Changing a nanobody against LigA from Kutzneria

The target was the LigA protein from Kutzneria, possibly a single domain of it: MTGSHLTVDVAHHGRAAIVRLAGEIGLRTVGHLRSALLKCLADEPSGVVVELDGTTVGAPIALGAFGTLARRAAEWPGVLVALAVSDGTVRDLLRRTALDEAVPTFSTVAEAVRALGTMPERQHAVMELPAEIASAARARRFVNDTCEGWNVDGLCEDACLVASELVENAVHHARSQALLRLDLSRGILTISVRDDAPAPPRRHTVGTAPTGGRGMYIVDVIARAWGYAPTWAGGKVVWAVLSDGA

The binder began as this nanobody, numbered sequentially along the chain: QVQLVESGGGLVQTGDSLRLSCAASGRTFSIDAMGWFRQAPGKERELVAAINLRDGSPYYADFAKGRFTISRDNAKNMLYLRMSSLKPEDTAVYYCAAADLFISPSKAREYDYWGQGTQVTVSS

Modelled complex:
Amino acid sequence: MTGSHLTVDVAHHGRAAIVRLAGEIGLRTVGHLRSALLKCLADEPSGVVVELDGTTVGAPIALGAFGTLARRAAEWPGVLVALAVSDGTVRDLLRRTALDEAVPTFSTVAEAVRALGTMPERQHAVMELPAEIASAARARRFVNDTCEGWNVDGLCEDACLVASELVENAVHHARSQALLRLDLSRGILTISVRDDAPAPPRRHTVGTAPTGGRGMYIVDVIARAWGYAPTWAGGKVVWAVLSDGA
Amino acid sequence: QVQLVESGGGLVQTGDSLRLSCAASGRTFSIDAMGWFRQAPGKERELVAAINLRDGSPYYADFAKGRFTISRDNAKNMLYLRMSSLKPEDTAVYYCAAADLFISPSKAREYDYWGQGTQVTVSS
């Protein structure tokens, strides 16, 4: 028995991720499962369906990974996670562990996808930024223009500060190009920066220059929530959520 | 369920060092974050240090940087906080905390599991 008894195959239906699992879900495979599921979220899908029909459950406590995924997805990128399973044995385990109370569960992928289609519409804007010192300033201008266009001026100053720090982290500390994304839904603005470096974002106590990034300190102070996750491409995404009244 | 039990608190003098320990048990494979918080009388609970269990990266409060070190032993499910150069303002109850997710590690509301706390008192 090796640690590769669980395989993860990701397909898409529109922007929704369909994650097909095959093999055993248990203590030896839960780490791989968690890592793979978090990478799916890092691609910022419109929703996630996890298909379980190819699985056996060696340790029911490992099913908790799906509850964790759903909680993470709800925080960022703000999407629904659903399970699809027709097999009565696995469905019964989901009920006995009360996981079906935490994560919507359906008999088919088609039903789960239909449930995802009830998600609110989102506005988004994306900017690619080279690994250059000036990229943080370009990011602030982009964010300012986007907030003005979306009529969310009340969040603009904070969004510019957060975006600048996230881009600085990618460009300066990770020495990577950056993909900056803004999403707005129901007054909640999310900012994410995807880069090519796997290393976690840095929190600096003091910058090496009089001006410059204060690291994740500013993000931690301003954002309602923030985090980071590895991507399938081998880099990472760092994300922050802003809302009025925070 | 995850259970957390702190130890190592006590009375020390200014300038002393102290190491706190936290033993984690239960479904510990499901947590991504652990940390130490502290609460002085009349104040809100505040982060001391946290660690991302997936990649081992630490996250420190400004007052802790340079004086305190967070570390973990995954094989034993232990979390440690080594505190040096202690000051009277470090007097507080210190809590071990854990979360299923590593999100906004300075925010107490993001932590799902808490220990009972251990008192640290630093005399002048």

Every structure and binding effect here was predicted by computation, and none was measured.

The first mutant was I31T/F102N. The binder's Ile31, in CDR1, had no steady partner, while Phe102, in CDR3, rested against the target's Tyr228. In the prediction, I31T/F102N seemed to diminish affinity sharply, so the starting design remained the incumbent. No reliable binding arrangement emerged. A small polar amide may have been a poor substitute for a ring lying against tyrosine, though Thr31 could have contributed too.

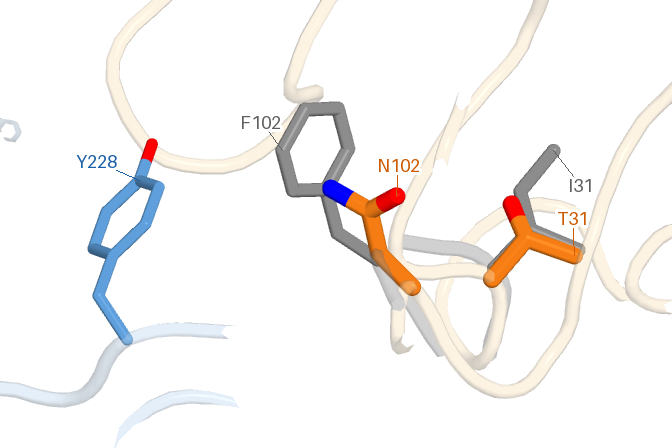
F102N and I31T overlaid on the incumbent's pose near target Tyr228, with old side chains gray, new ones orange and target residues blue. The close-ups each come from a single predicted structure, whose polar contacts are dashed; some don't hold up in repeat predictions, and the text doesn't count them.

Next came A33M/R54F. Ala33, in CDR1, made no lasting contact, and Arg54, in CDR2, leaned on the target's Leu38. The takeaway for A33M/R54F was that predicted binding held about steady, and the incumbent stayed. Neither new side chain found a partner. Elsewhere, the binder's Phe102 picked up the target's Trp226, while its Asp62 lost a salt bridge to the target's Arg203. The Leu38 contact was apparently dispensable.

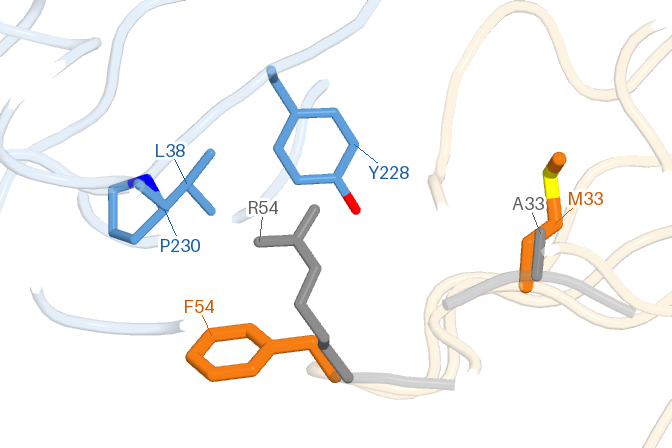
R54F and A33M, with target Leu38, Tyr228 and Pro230.

In N52Q/Y59F/F102H, the changes reached CDR2 and CDR3. Asn52 had hydrogen-bonded to the target's Tyr228, and Phe102 had packed against it. Tyr59 had hydrogen-bonded to the target's Arg203 and Asp220 and lain against both, as well as Trp226. With N52Q/Y59F/F102H in place, predicted binding fell steeply, and the mutant was dropped. It had no trustworthy pose. A longer amide and a more polar ring may have disturbed the fit around Tyr228, and position 59 had lost its hydroxyl with no added surface in return.

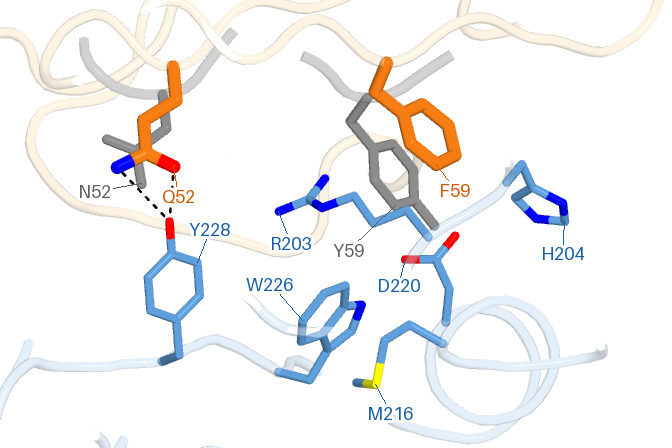
Y59F and N52Q, with target Arg203, His204, Met216, Asp220, Trp226 and Tyr228.

D100P/S104G altered CDR3 alone. Asp100 had formed a salt bridge with the target's helical Arg71, and Ser104 had hydrogen-bonded to the backbone of the target's strand residue Trp226, partly through its own backbone. In the D100P/S104G variant, the binder's modelled hold was far weaker, and the incumbent stood. No convincing complex was found. Proline removed the charge and restricted the backbone, while glycine added flexibility, so either could have reshaped the loop.

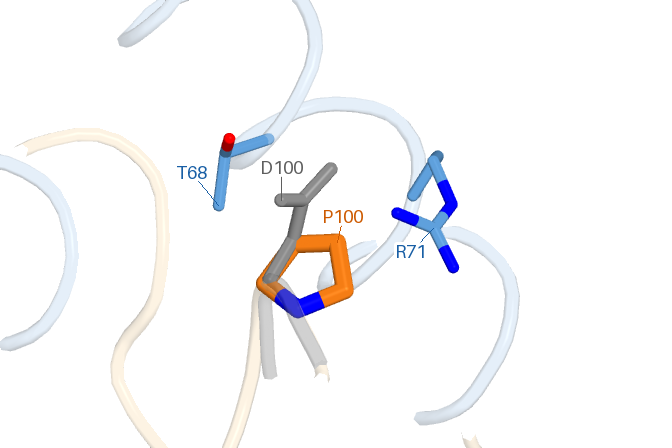
D100P overlaid on the incumbent's pose, with target Thr68 and Arg71.

Then came S30L/D55E/Y59W. Ser30, in CDR1, had made a backbone hydrogen bond to the target's Arg34. Asp55, in CDR2, had touched the target's Pro200 and hydrogen-bonded to Tyr228, while Tyr59 had sat against Arg203, Asp220 and Trp226. There was reason to expect that S30L/D55E/Y59W made binding stronger, and it became the incumbent.

Leu30 now lay on the target's helix at Gly64 and Ala65, and Glu55 kept the bond to Tyr228 while also packing against it. Trp59 gave up the tyrosine's hydrogen bonds but extended its reach to the target's Met216 and Tyr217. The binder's framework Lys65 lost touch with the target's Thr205. Greater burial of nonpolar surface was a plausible reason for the gain, though no single change could be credited.

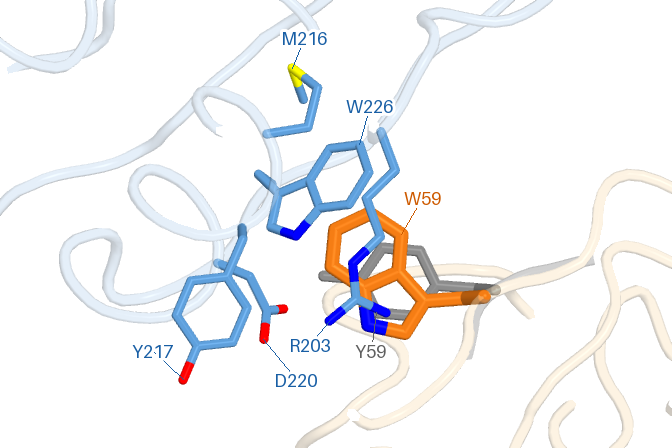
Y59W, with target Arg203, Met216, Tyr217, Asp220 and Trp226.

On that background came L30W/D100N. Leu30 had covered the target's Gly64 and Ala65, and Asp100 had paired with Arg71 and, in this incumbent, made a backbone hydrogen bond to Arg34. Upon L30W/D100N, the modelled complex formed much less readily, and neither change was kept. Trp30 spread onto the target's Val30 and Ala62 as well, but Asn100 only grazed Arg34, Thr68 and Arg71. Asparagine has nearly the shape of aspartate without its charge, so the lost salt bridge was a likely cause, although the bulky tryptophan could have shared the blame.

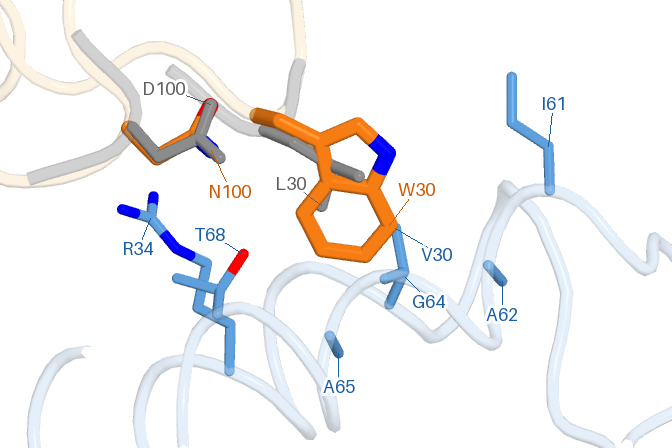
L30W and D100N, with target Val30, Arg34, Ile61, Ala62, Gly64, Ala65 and Thr68.

D100L/F102G replaced the same aspartate, the partner of the target's Arg71 and Arg34, together with the phenylalanine resting on Tyr228. D100L/F102G seemed to diminish predicted affinity greatly, and it was set aside. The binder could not be placed with confidence. Leucine offered arginine no countercharge and glycine offered tyrosine no side chain, so CDR3 had probably lost support in both places.

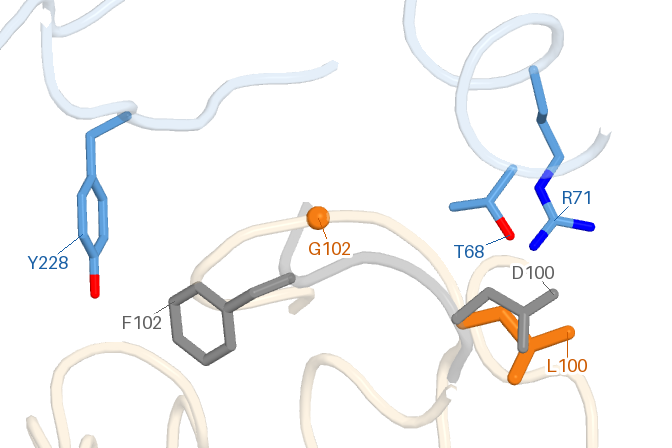
D100L and F102G overlaid on the incumbent's pose, with target Thr68, Arg71 and Tyr228.

E55L/D100N exchanged two of the binder's acidic residues. Glu55 had lain against the target's Pro200 and Tyr228, hydrogen-bonding to the latter, and Asp100 had engaged Arg71 and Arg34. The takeaway for E55L/D100N was that predicted binding deteriorated badly, leaving the incumbent in place. The pose was too uncertain to read. Leucine's side chain could not hydrogen-bond to Tyr228, and the recurrence of Asn100 in a much weaker mutant added to the suspicion that its missing charge mattered.

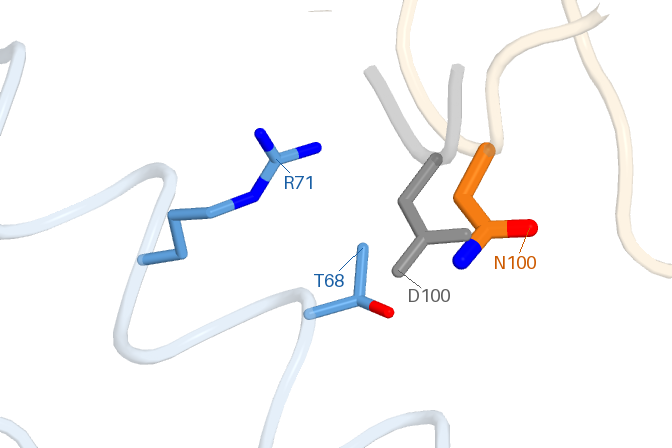
D100N, with target Thr68 and Arg71.

I103Y/S106N lay further along CDR3, where Ile103 had packed against the target's Trp239 and Ser106 had hydrogen-bonded to Asp220. With I103Y/S106N in place, computed binding fell a long way, and the changes were discarded. No dependable geometry remained to explain it. Both replacements were larger than the originals, so crowding where the loop met the target was one possibility.

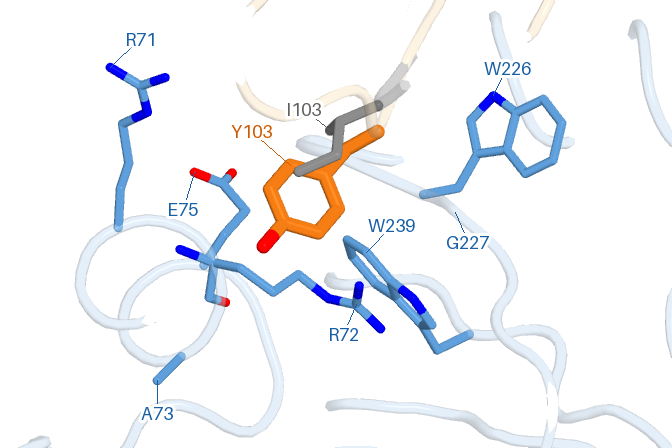
I103Y overlaid on the incumbent's pose, with target Arg71, Arg72, Ala73, Glu75, Trp226, Gly227 and Trp239.

The next mutant was E55Y/P105K. Glu55 had contacted the target's Pro200 and Tyr228, and Pro105, in CDR3, had lain against Trp226. In the E55Y/P105K variant, the binder's predicted hold was much weaker, so the incumbent was retained. The binder settled into no credible position. Proline both stiffens a loop and sits well on an aromatic ring, and a flexible lysine may have done neither job. Tyrosine may also have fitted poorly where a carboxylate had met Tyr228.

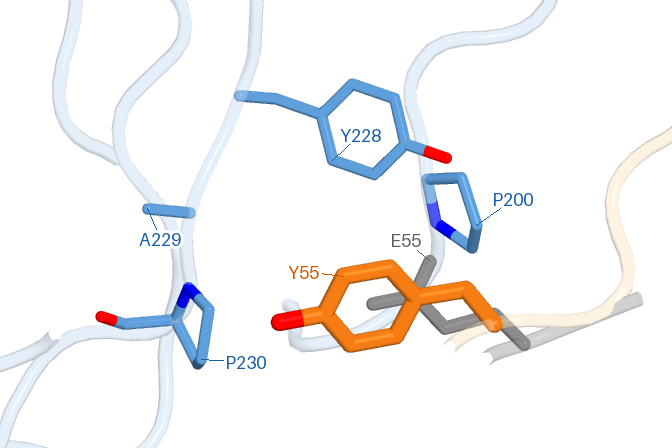
E55Y overlaid on the incumbent's pose, with target Pro200, Tyr228, Ala229 and Pro230.

I103L/S104N/S106L changed the CDR3 residues that had met the target's Trp239, the backbone of Trp226, and Asp220, respectively. There was reason to expect that I103L/S104N/S106L made binding far weaker, and it went no further. Here the prediction gave no clear docking arrangement. Leu106 had no hydroxyl for Asp220, Asn104 needed more room beside the strand, and even Leu103 branched differently from isoleucine. Their separate effects could not be told apart.

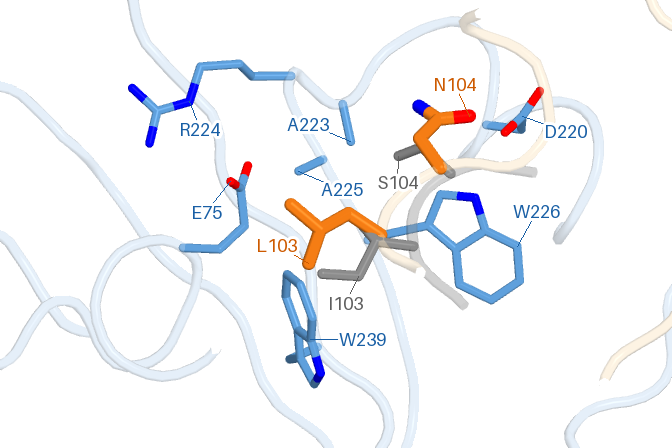
I103L and S104N overlaid on the incumbent's pose, with target Glu75, Asp220, Ala223, Arg224, Ala225, Trp226 and Trp239.

R54Q/E55D changed neighbours in CDR2. Arg54 had no steady partner in the incumbent, while Glu55 had touched the target's Pro200 and both packed on and hydrogen-bonded to Tyr228. Upon R54Q/E55D, the complex was predicted to form more readily, and this mutant took over as the incumbent.

Gln54 just brushed the target's Arg34. Asp55, the starting residue restored, kept the hydrogen bond to Tyr228 without the packing, and the binder's Ser57 now bonded to that tyrosine too. The shorter acid may have let the loop settle around the hydroxyl, and removing a positive charge near Arg34 may have eased repulsion. Since the earlier mutant carrying Phe54 had scarcely altered predicted binding, charge removal alone was a doubtful explanation.

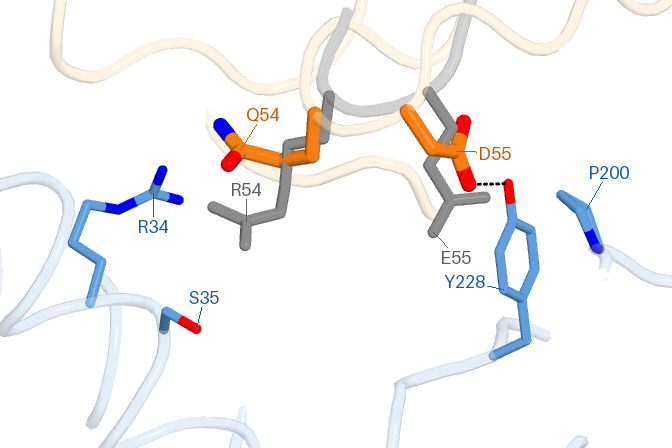
E55D and R54Q, with target Arg34, Ser35, Pro200 and Tyr228.

From there, N52L/S57W replaced two CDR2 residues that had hydrogen-bonded to the target's Tyr228, with Ser57 also touching Pro200. N52L/S57W seemed to diminish predicted affinity, and the incumbent held. Leu52 packed against Tyr228 and Trp57 against Pro200, but neither hydrogen bond survived. Nonpolar contact apparently did not repay the loss of polar partners for the tyrosine.

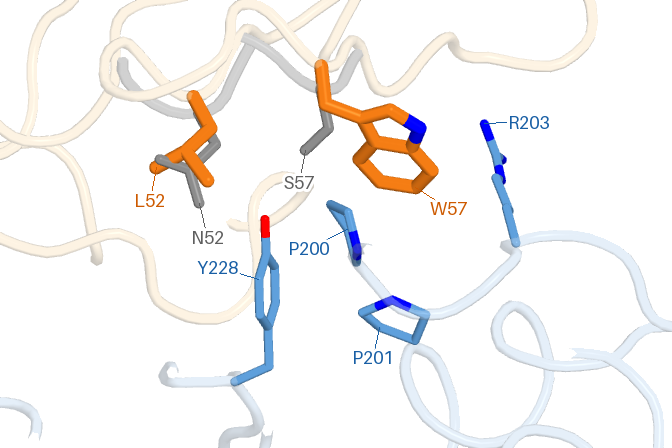
S57W and N52L, with target Pro200, Pro201, Arg203 and Tyr228.

L30H/D55Y/D100G touched every CDR. Leu30 had rested on the target's Gly64, Asp55 had hydrogen-bonded to Tyr228, and Asp100 had paired with Arg71. The takeaway for L30H/D55Y/D100G was that modelled binding deteriorated severely, and the mutant was rejected. It yielded no reliable pose. The loss of both carboxylates fitted the earlier pattern, though the more polar His30 may also have played a part.

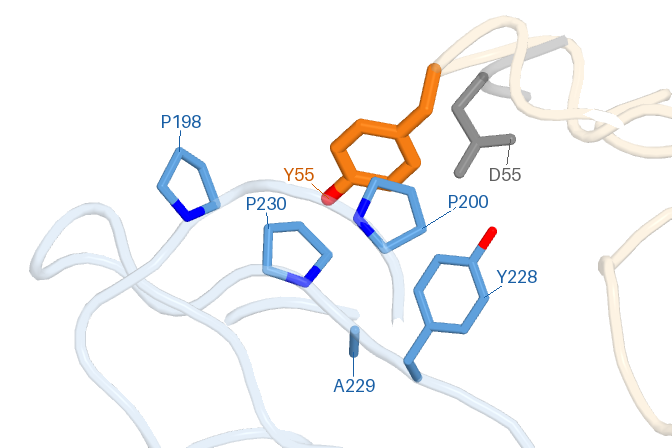
D55Y, with target Pro198, Pro200, Tyr228, Ala229 and Pro230.

The best design overall was thus the one reached with R54Q/E55D, differing from the start by S30L/R54Q/Y59W. It had a confidently modelled interface and was predicted to bind far better than the starting nanobody.

Its sequence was: QVQLVESGGGLVQTGDSLRLSCAASGRTFLIDAMGWFRQAPGKERELVAAINLQDGSPWYADFAKGRFTISRDNAKNMLYLRMSSLKPEDTAVYYCAAADLFISPSKAREYDYWGQGTQVTVSS

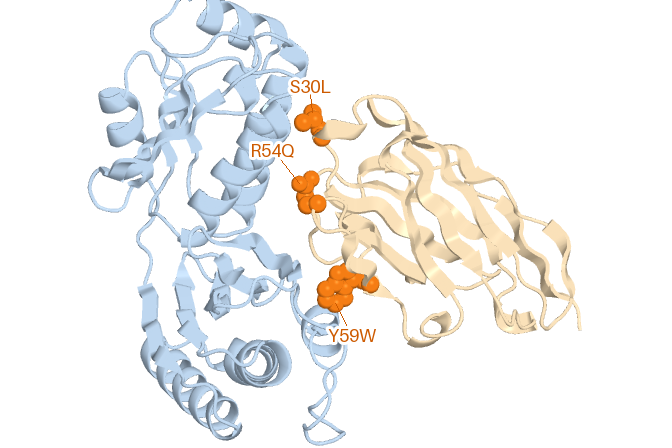
The whole final complex, with the target pale blue, the binder pale orange and the side chains that differ from the start as orange spheres.

So what did this target want? The predictions favored a binder with small polar groups around the target's Tyr228, supplied by Asn52, Asp55 and Ser57, and the ring of Phe102 alongside. They favored an acid at binder position 100 facing the target's Arg71, which the binder's Asp112 also engaged in the final model. The rest of CDR3 fared best as it began, with Ile103 on the target's Trp239, Ser104 and Pro105 along Trp226, and Ser106 bonded to Asp220.

Nonpolar bulk was favored in particular places: the binder's Leu30 on the target's helix at Gly64, and its Trp59 over Met216 and Trp226. Position 54 was tolerant, with glutamine in the best design. The binder's Phe29, Asp32 and Leu101 also carried contacts, including a salt bridge from Asp32 to the target's Arg34, but were never varied.

The predictions argued against neutralizing Asp100, trading the polar partners of Tyr228 for greasy or bulky ones, and remodelling binder positions 102 to 106. Because every mutant combined changes, these preferences remained inferences about each individual position.